The target is flavodoxin from Methanobacteriaceae.

Target sequence: MKTAIIYVSSHHGNTKKVLDVMAYSNDIDLLKISEAKKTDFSVYDAIGFASGIYFHKFHKGIEKLASEIDLTGKKVFTVYTCGINYINYARGIQKTIRSQDCEFIGGFSCRGYDTYGFFEKIGGIAKNHPNEKDFRKAREFIKNNLR

Starting binder sequence: SLQEELEDYEELRAEILALMRKILRTIRKLLAGGLKSKKARASLKEAKANYKKLQGLARGVRAIIEEKRAQ

In silico complex, binder last:
């Protein structure tokens, strides 16, 4: 199953670390937003949308692409990392995905070291994330959903 | 597994509580400094708001833990 994951990863690179694990030994292309804008998605069977969570939101550029790319007939998933994995921060982008004629196959999330905004003053949260348990779960998500 | 989910939520709750303790130390330092400046008073207001926010999150995570243990 040929897969593209469109991503933004900043701060401590938490999301990119997870995506590198997902792509290892799999038919997965990791595309930045700028690369995705130049990509013919007709060759992909599956599309993932990935970002870190800051200000309780998925990156707006990724959400915009989810509304603009023709997802018809594709398997679609979301990936995010966050400091406090308490609620579904991808709810908005998943609603956009589900409004299209595609198959939403799930979302993966885990915690990631977060020193942004409020956490900057108090030393951060999730210092030991992403960790090997998170990476194992990420590999399992790909195996269970993209095989 | 349910056990792994419980461990993850318990770790999260412990980290939130540790942050709350750090904020309380900050609040005590601000109060000990006498709140003489506008910046000190604004910092205290922000710290109190952040403490209340984390307290709500810790309660929410505790409720999730209790619900999952009952399964």
């Amino acid at each position: 199953m040929k897969t593209a994951i469109i991503y933004v990863s900043s701060h401590h690179g938490n999301t990119k670390k997870v995506l590198d694990v997902m792509a290892y030994s799999n038919d997965i292309d990791l595309l930045k937003i700028s690369e995705a804008k130049k990509t013919d998605f007709s060759v992909y069977d599956a599309i993932g949308f990935a970002s870190g969570i800051y200000f309780h939101k998925f990156h707006k550029g990724i959400e915009k692409l989810a509304s603009e790319i023709d997802l018809t007939g594709k398997k679609v998933f979301t990936v995010y990392t966050c400091g406090i994995n308490y609620i579904n921060y991808a709810r908005g982008i998943q609603k956009t995905i589900r409004s299209q004629d595609c198959e939403f196959i799930g979302g993966f999330s885990c915690r990631g070291y977060d020193t942004y905004g409020f956490f900057e003053k108090i030393g951060g949260i999730a210092k030991n994330h992403p960790n090997e348990k998170d990476f194992r779960k990420a590999r399992e998500f790909i195996k269970n959903n993209l095989r | 597994s349910l056990q792994e989910e419980l461990e993850d939520y318990e770790e999260l709750r412990a980290e939130i509580l540790a942050l709350m303790r750090k904020i309380l130390r900050t609040i005590r330092k601000l109060l000990a400094g006498g709140l003489k400046s506008k910046k000190a008073r604004a910092s205290l207001k922000e710290a109190k708001a952040n403490y209340k926010k984390l307290q709500g999150l810790a309660r929410g995570v505790r409720a999730i833990i209790e619900e999952k243990r009952a399964q």

All structures and binding outcomes here are predictions from a modeled interface, not measurements.

The first step is L57H, in the binder's second helix, where Leu57 rests against Tyr86 in a target loop. The predicted effect on binding is favorable, and the substitution is carried forward. His57 still lies against Tyr86, but also hydrogen-bonds to it and reaches target Ile84. A ring with polar nitrogens probably suits this loop because it can both pack and bond. Elsewhere, binder Ile16 meets target Ile84, while binder Glu7 loses its salt bridge to target Lys133.

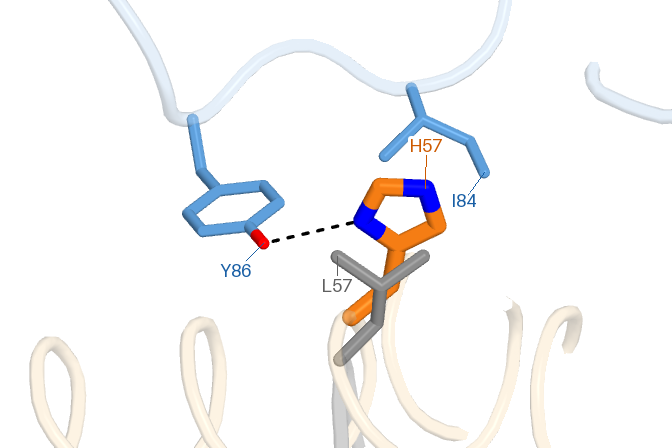
L57H is shown with the old side chain in gray, the new one in orange, and target Ile84 and Tyr86 in blue. Each close-up shows one of several predicted models, with close polar atoms joined by dashes; the text goes by what most predictions agree on, which may be fewer bonds.

D8H, in the first helix, replaces an aspartate that forms salt bridges with target Lys133 and Lys137. The binder is expected to hold the target less tightly, so Asp8 stays. His8 hydrogen-bonds to the backbone of target Asn85 and leans on Arg111, but the lysine bridges are gone, and binder Glu11 loses its links to target Arg111 and His129. This basic patch appears to need negative charge, which histidine cannot supply.

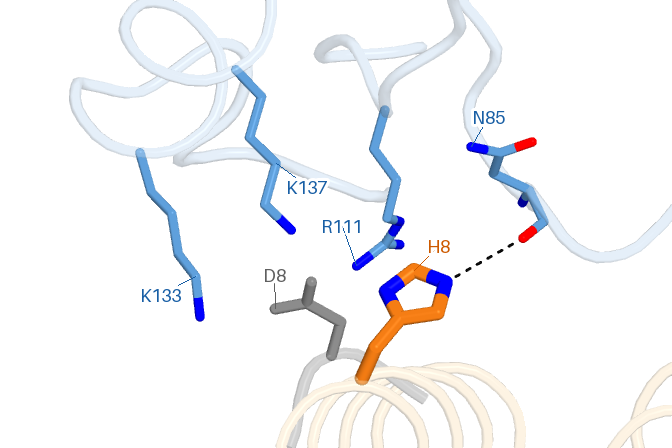
D8H is shown with target Asn85, Arg111, Lys133 and Lys137.

L54I alters a second-helix leucine that only grazes target Ile84 and Phe119. The resulting binder is predicted to be comparable to the running best, and Leu54 remains. Ile54 settles against Phe119, but moving a branch within a side chain of the same size probably buries little extra surface.

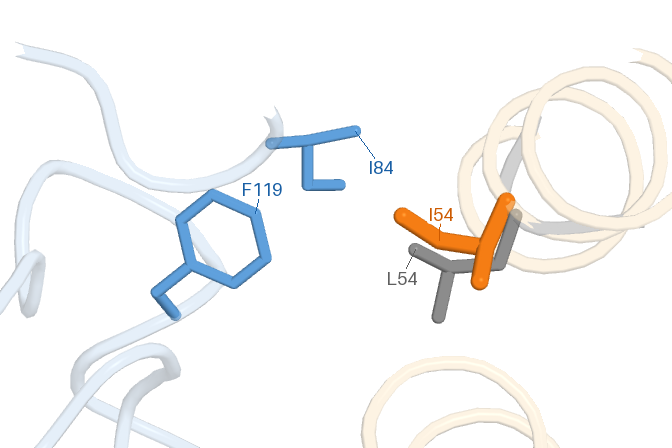
L54I is shown with target Ile84 and Phe119.

A47F places an aromatic ring in the second helix, where Ala47 has no lasting contact with the target. The computed effect on binding is favorable, and Phe47 joins His57 in the running best. The ring lies against Phe118 in a target helix, while binder Glu46 gains contact with that same residue and binder Lys22 with target Ile122. The likely benefit is cover for a hydrophobic surface that alanine is too short to reach.

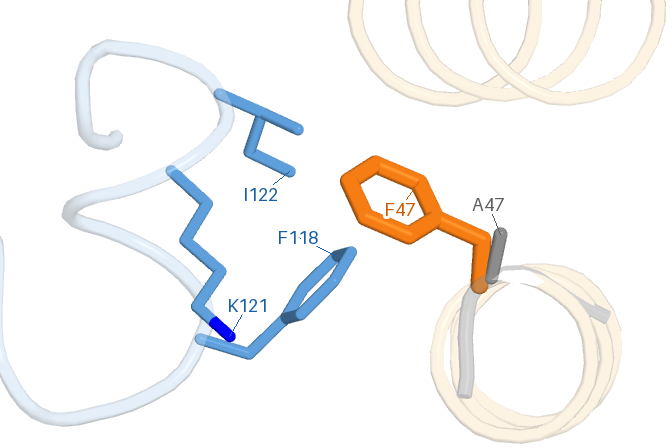
A47F is shown with target Phe118, Lys121 and Ile122.

L19F+K22L changes neighboring turns of the first helix. Binder Leu19 sits against target Phe119, Ile122 and Ile125, while binder Lys22 touches Ile122 and hydrogen-bonds to its backbone. The pair is predicted to leave the binder less tightly bound and is set aside. Phe19 contacts target Ile122, Gly124 and Ile125 but not Phe119, and Leu22 keeps the packing without the hydrogen bond. Either loss could matter, and this step cannot separate them.

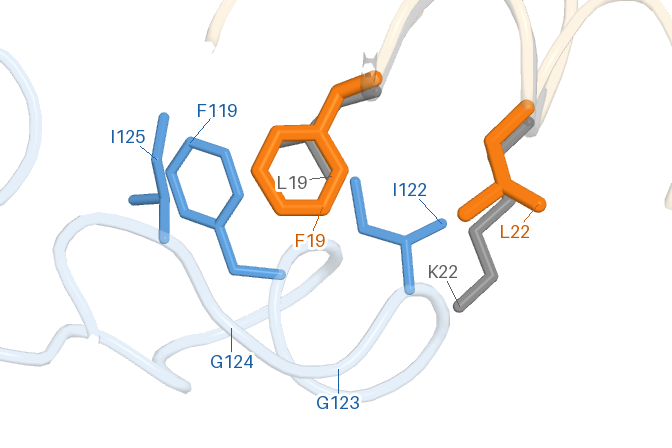
L19F+K22L is shown with target Phe119, Ile122, Gly123, Gly124 and Ile125.

E11S+L19F combines the same replacement of Leu19 with a change at binder Glu11, which forms a salt bridge to target Arg111 and a hydrogen bond to His129. This variant is modeled as a weaker binder than the running best and is dropped. Ser11 makes no persistent contact, and Phe19 again trades target Phe119 for Gly124. The ring is suspect because both weaker pairs contain it, although losing the glutamate could also explain this result.

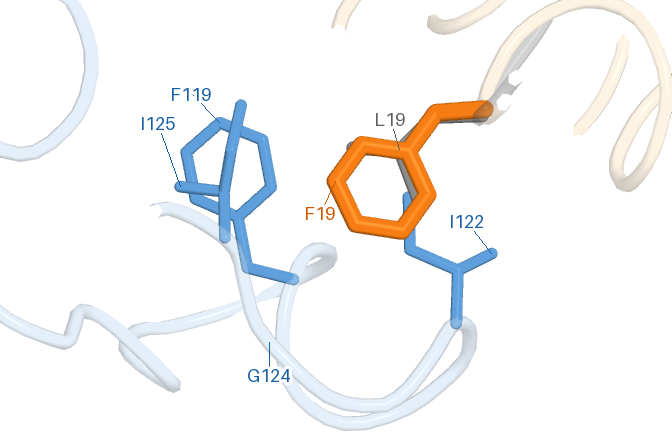
L19F is shown with target Phe119, Ile122, Gly124 and Ile125.

L54F enlarges binder Leu54, which in the running best now rests on target Phe119. The predicted effect on binding is essentially nil, and leucine stays. Phe54 spans target Phe118, Phe119 and Ile122, and binder Phe47 reaches target Lys121, but binder Lys22 stops packing against Ile122. The gains and the loss may offset each other.

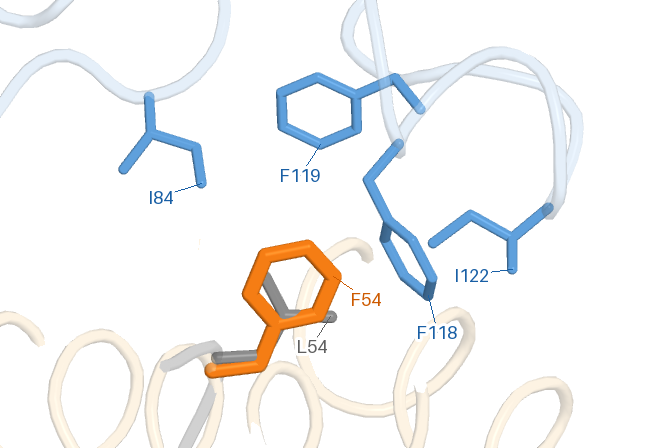
L54F is shown with target Ile84, Phe118, Phe119 and Ile122.

I64L lies toward the end of the second helix, where Ile64 touches target Tyr86. The binder is expected to hold the target about as tightly, and the substitution is not taken up. Leu64 only brushes the tyrosine, which suggests that close packing here contributes little.

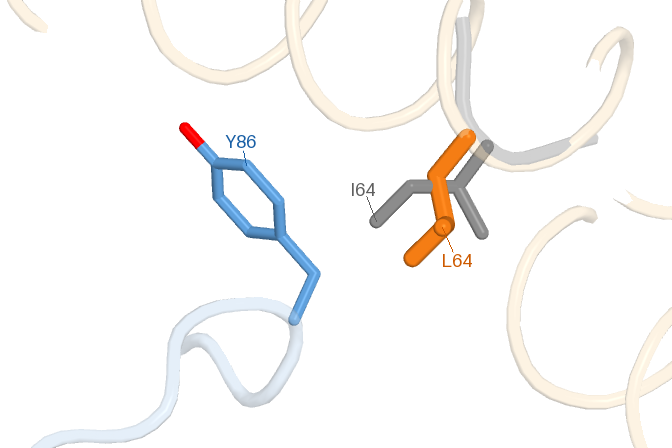
I64L is shown with target Tyr86.

N50R+L54I changes second-helix residues that lie against target Phe118 and Phe119, respectively. The variant is a weaker predicted binder than the running best, and neither substitution is kept. Arg50 still meets Phe118, while Ile54 leaves Phe119 and only skims Phe118. Binder Phe47 gains packing with target Lys121, but binder Glu46 loses it, as binder Lys22 does with target Ile122. Since L54I alone is neutral in an earlier background, a bulky cation near Lys121 is a plausible cause, though the combination may be responsible.

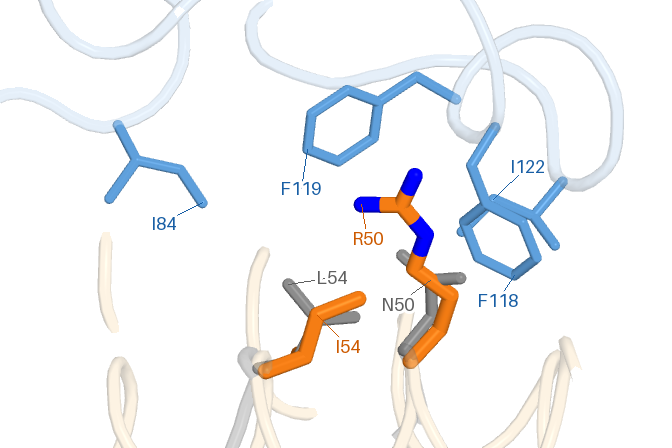
N50R+L54I is shown with target Ile84, Phe118, Phe119 and Ile122.

I64M puts a flexible, unbranched side chain where binder Ile64 meets target Tyr86. Its computed effect on binding is negligible, so Ile64 remains. Met64 preserves the contact, and the position seems indifferent to the shape of a medium-sized hydrophobic residue.

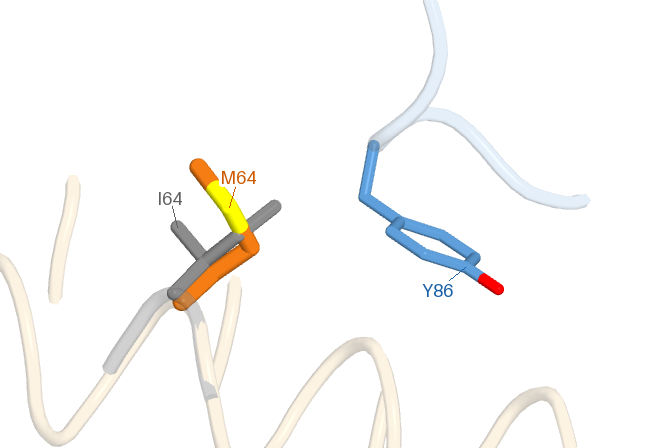
I64M is shown with target Tyr86.

D8E+Y9L alters the first helix, where Asp8 pairs with target Lys133 and Lys137, and Tyr9 lies against target Tyr86. In the prediction the binder holds on about as tightly, and the running best is unchanged. Glu8 bridges only to Lys137, and Leu9 makes glancing contact with target Asn85 and Tyr86. Binder Glu11 also loses its bridge to target Arg111, and binder Ile64 its contact with Tyr86. The contacts do not explain why these losses cost so little, although keeping the charge at position 8 may help.

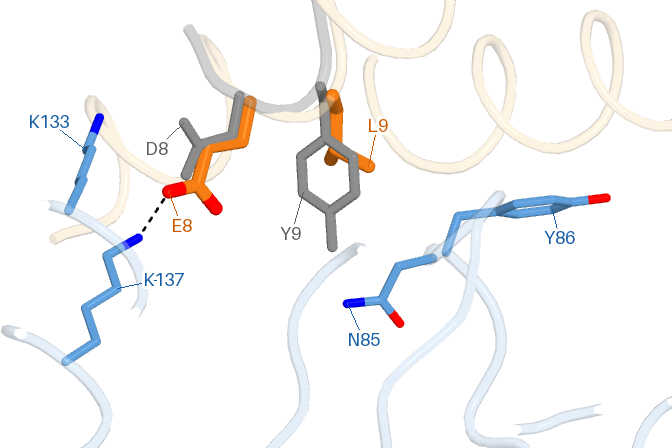
D8E+Y9L is shown with target Asn85, Tyr86, Lys133 and Lys137.

L19K+L54F replaces a leucine in each binder helix. Both touch target Phe119, and Leu19 also meets target Ile122 and Ile125. The predicted effect on binding is favorable, and both substitutions are carried forward. Lys19 lies along Ile122 and Ile125 and hydrogen-bonds to the target backbone at Ile122 and Gly124. Phe54 covers target Ile84, Phe119 and Ile122, and binder Phe47 gains contact with target Lys121. Lysine probably fits because its hydrocarbon stem packs while its amino group reaches backbone carbonyls. As L54F alone is neutral, the gain seems to come from Lys19 or from the pair, with Phe54 covering the Phe119 surface that Leu19 leaves.

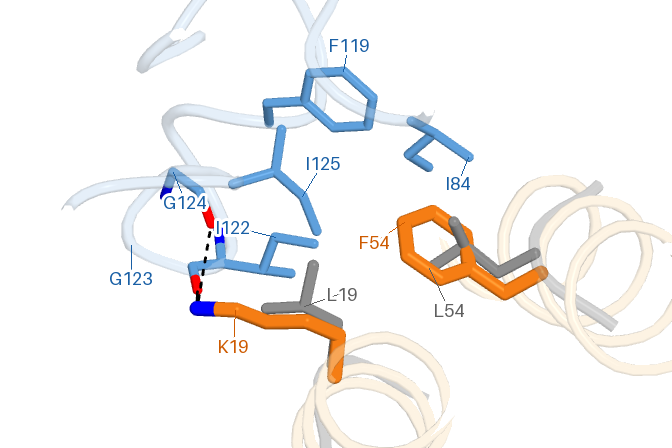
L19K+L54F is shown with target Ile84, Phe119, Ile122, Gly123, Gly124 and Ile125.

F47Y adds a hydroxyl to binder Phe47, which rests on target Phe118 and Lys121. Binding is expected to be about as tight as before, and Phe47 is retained. Tyr47 loses Lys121 but stays against Phe118, suggesting that the aromatic contact is the one that matters.

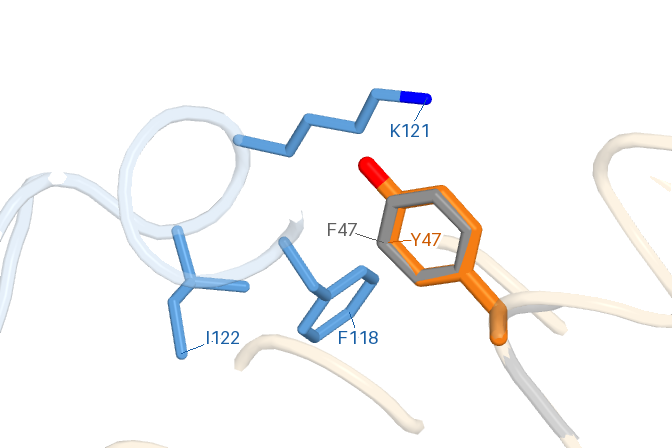
F47Y is shown with target Phe118, Lys121 and Ile122.

I23K introduces a charge in the first helix, where Ile23 sits against target Phe118. The variant is predicted to be a far weaker binder than the running best, and Ile23 stays. Lys23 leaves Phe118 and scarcely reaches target Ile122. Binder Lys19, Lys22 and Phe47 also lose packing with target Ile125, Ile122 and Lys121, respectively. Unlike Lys19, this lysine finds no hydrogen-bond partner on the target, and its charge probably unsettles the surrounding hydrophobic cluster.

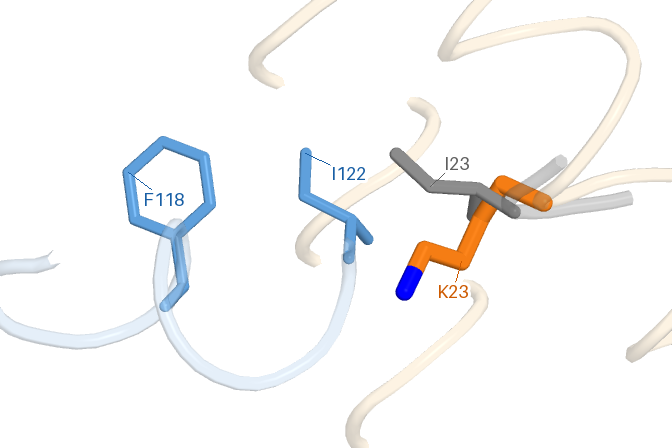
I23K is shown with target Phe118 and Ile122.

I16M lengthens a first-helix residue that is now only in marginal contact with target Ile84. The modeled effect on binding is neutral, and Ile16 is kept. Met16 fits more closely against Ile84, and binder Phe54 reaches target Ile125. These added contacts do not account for the unchanged outcome, though ordering a flexible methionine may carry a cost.

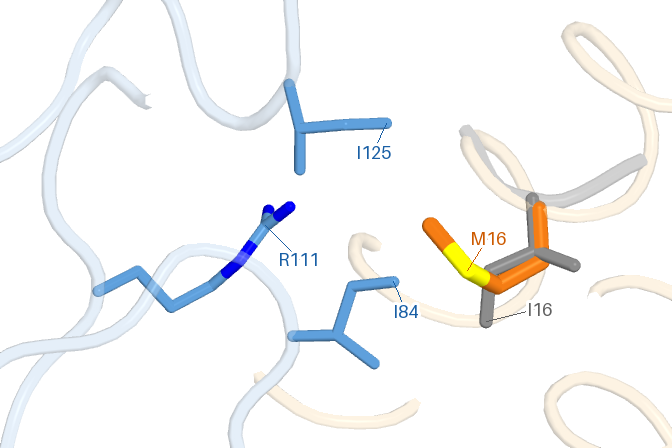
I16M is shown with target Ile84, Arg111 and Ile125.

F54V shrinks the binder side chain that spans target Ile84, Phe119 and Ile122. It is predicted to leave the target less tightly held, so Phe54 remains. Val54 has no stable contact with the target, and binder Ile16 moves against Ile84. Farther away, binder Glu7, Glu11 and Leu12 lose their links to target Lys133, His129 and Tyr86, respectively. Valine is probably too short for a gap that leucine, isoleucine and phenylalanine can each reach across.

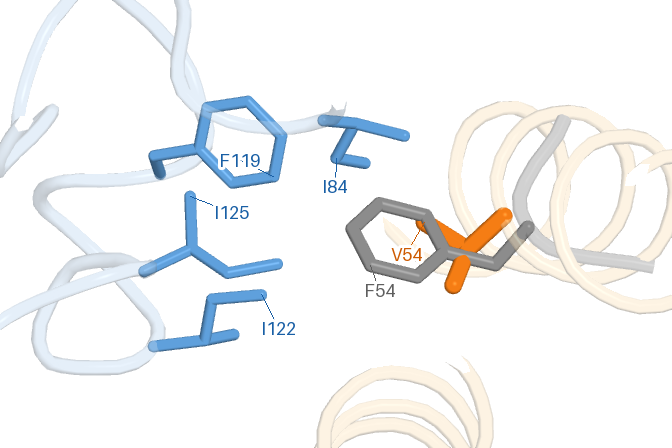
F54V is shown with target Ile84, Phe119, Ile122 and Ile125.

K22R exchanges one cation for another where binder Lys22 touches target Ile122 and hydrogen-bonds to its backbone. The variant is computed to bind comparably to the running best, which keeps Lys22. Arg22 reproduces both interactions, so either long hydrogen-bond donor appears to serve.

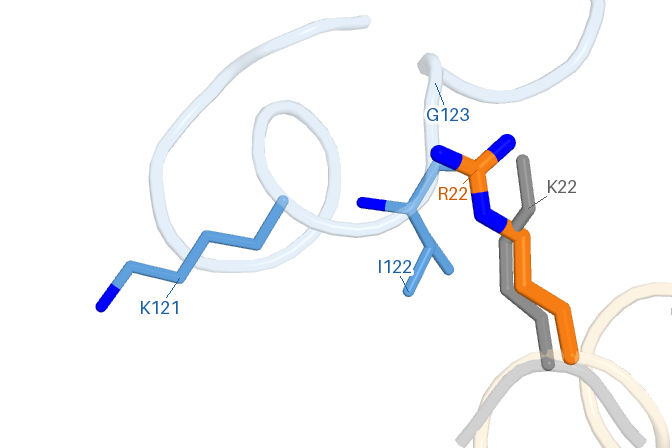
K22R is shown with target Lys121, Ile122 and Gly123.

F47W widens the binder ring that lies on target Phe118 and Lys121. No appreciable effect on binding is predicted, and Phe47 stays. Trp47 holds those contacts and extends to target Ile122. Phenylalanine, tyrosine and tryptophan fare alike here, probably because each covers Phe118.

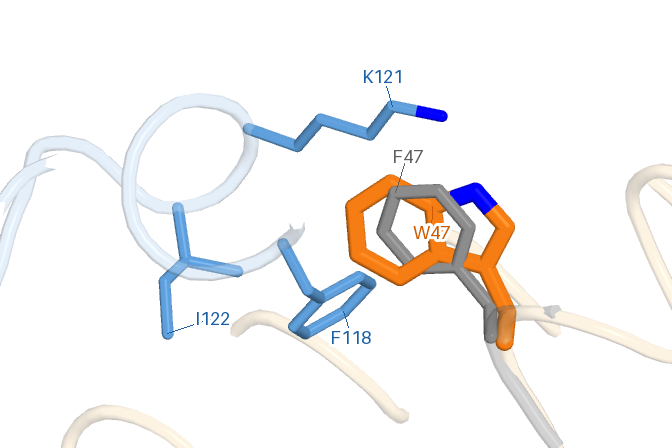
F47W is shown with target Phe118, Lys121 and Ile122.

Y9L, now on its own, removes the binder ring that rests against target Tyr86. The binder is expected to hold the target about as tightly, and Tyr9 is retained. Leu9 only grazes target Asn85 and Tyr86, while binder Leu12 gains contact with Asn85. Together with D8E+Y9L, this suggests that the ring at position 9 is dispensable.

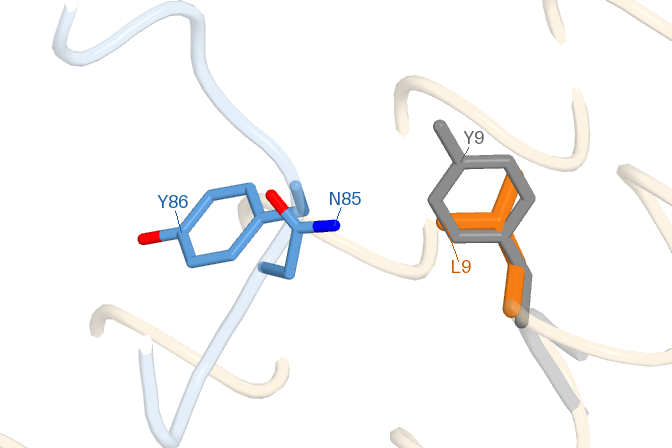
Y9L is shown with target Asn85 and Tyr86.

The best design overall carries L19K+A47F+L54F+L57H. Its predicted binding is far better than that of the start, and its interface is modeled with confidence.

Final binder sequence: SLQEELEDYEELRAEILAKMRKILRTIRKLLAGGLKSKKARASLKEFKANYKKFQGHARGVRAIIEEKRAQ

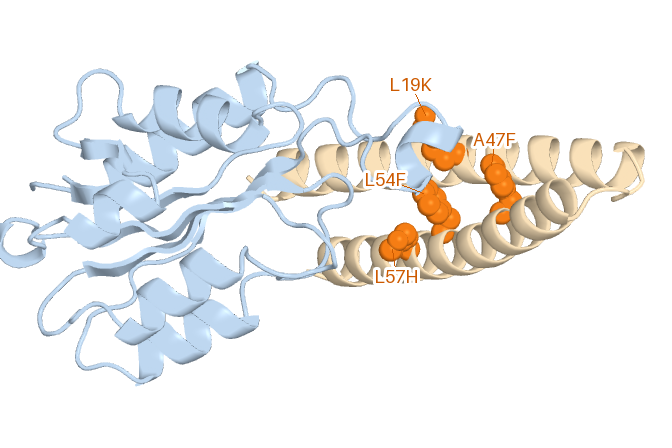
The final complex is shown with the target in pale blue, the binder in pale orange, and the side chains that differ from the start as orange spheres.

Against this flavodoxin, the predictions favor nonpolar cover for target Phe118, Phe119 and Ile122. The binder supplies it with isoleucine at position 23, an aromatic ring at 47 and a large hydrophobic residue at 54. Beside that patch, the target backbone at Ile122 and Gly124 suits long hydrogen-bond donors: lysine at binder position 19, in company with Phe54, and lysine or arginine at 22.

At the target loop bearing Ile84 and Tyr86, the predictions prefer histidine to leucine at binder position 57, where it both packs and hydrogen-bonds. The target's basic surface of Arg111, Lys133, Arg136 and Lys137 is met by acidic residues along the binder's first helix, with the clearest evidence at position 8. Binder positions 9, 16 and 64 tolerate the hydrophobic alternatives tried.

Above all, the predictions argue against lysine at binder position 23. They also disfavor a residue as small as valine at 54 and loss of the negative charge at 8. Phenylalanine at 19, serine at 11, leucine at 22 and arginine at 50 warrant caution, although each appears only in a paired substitution.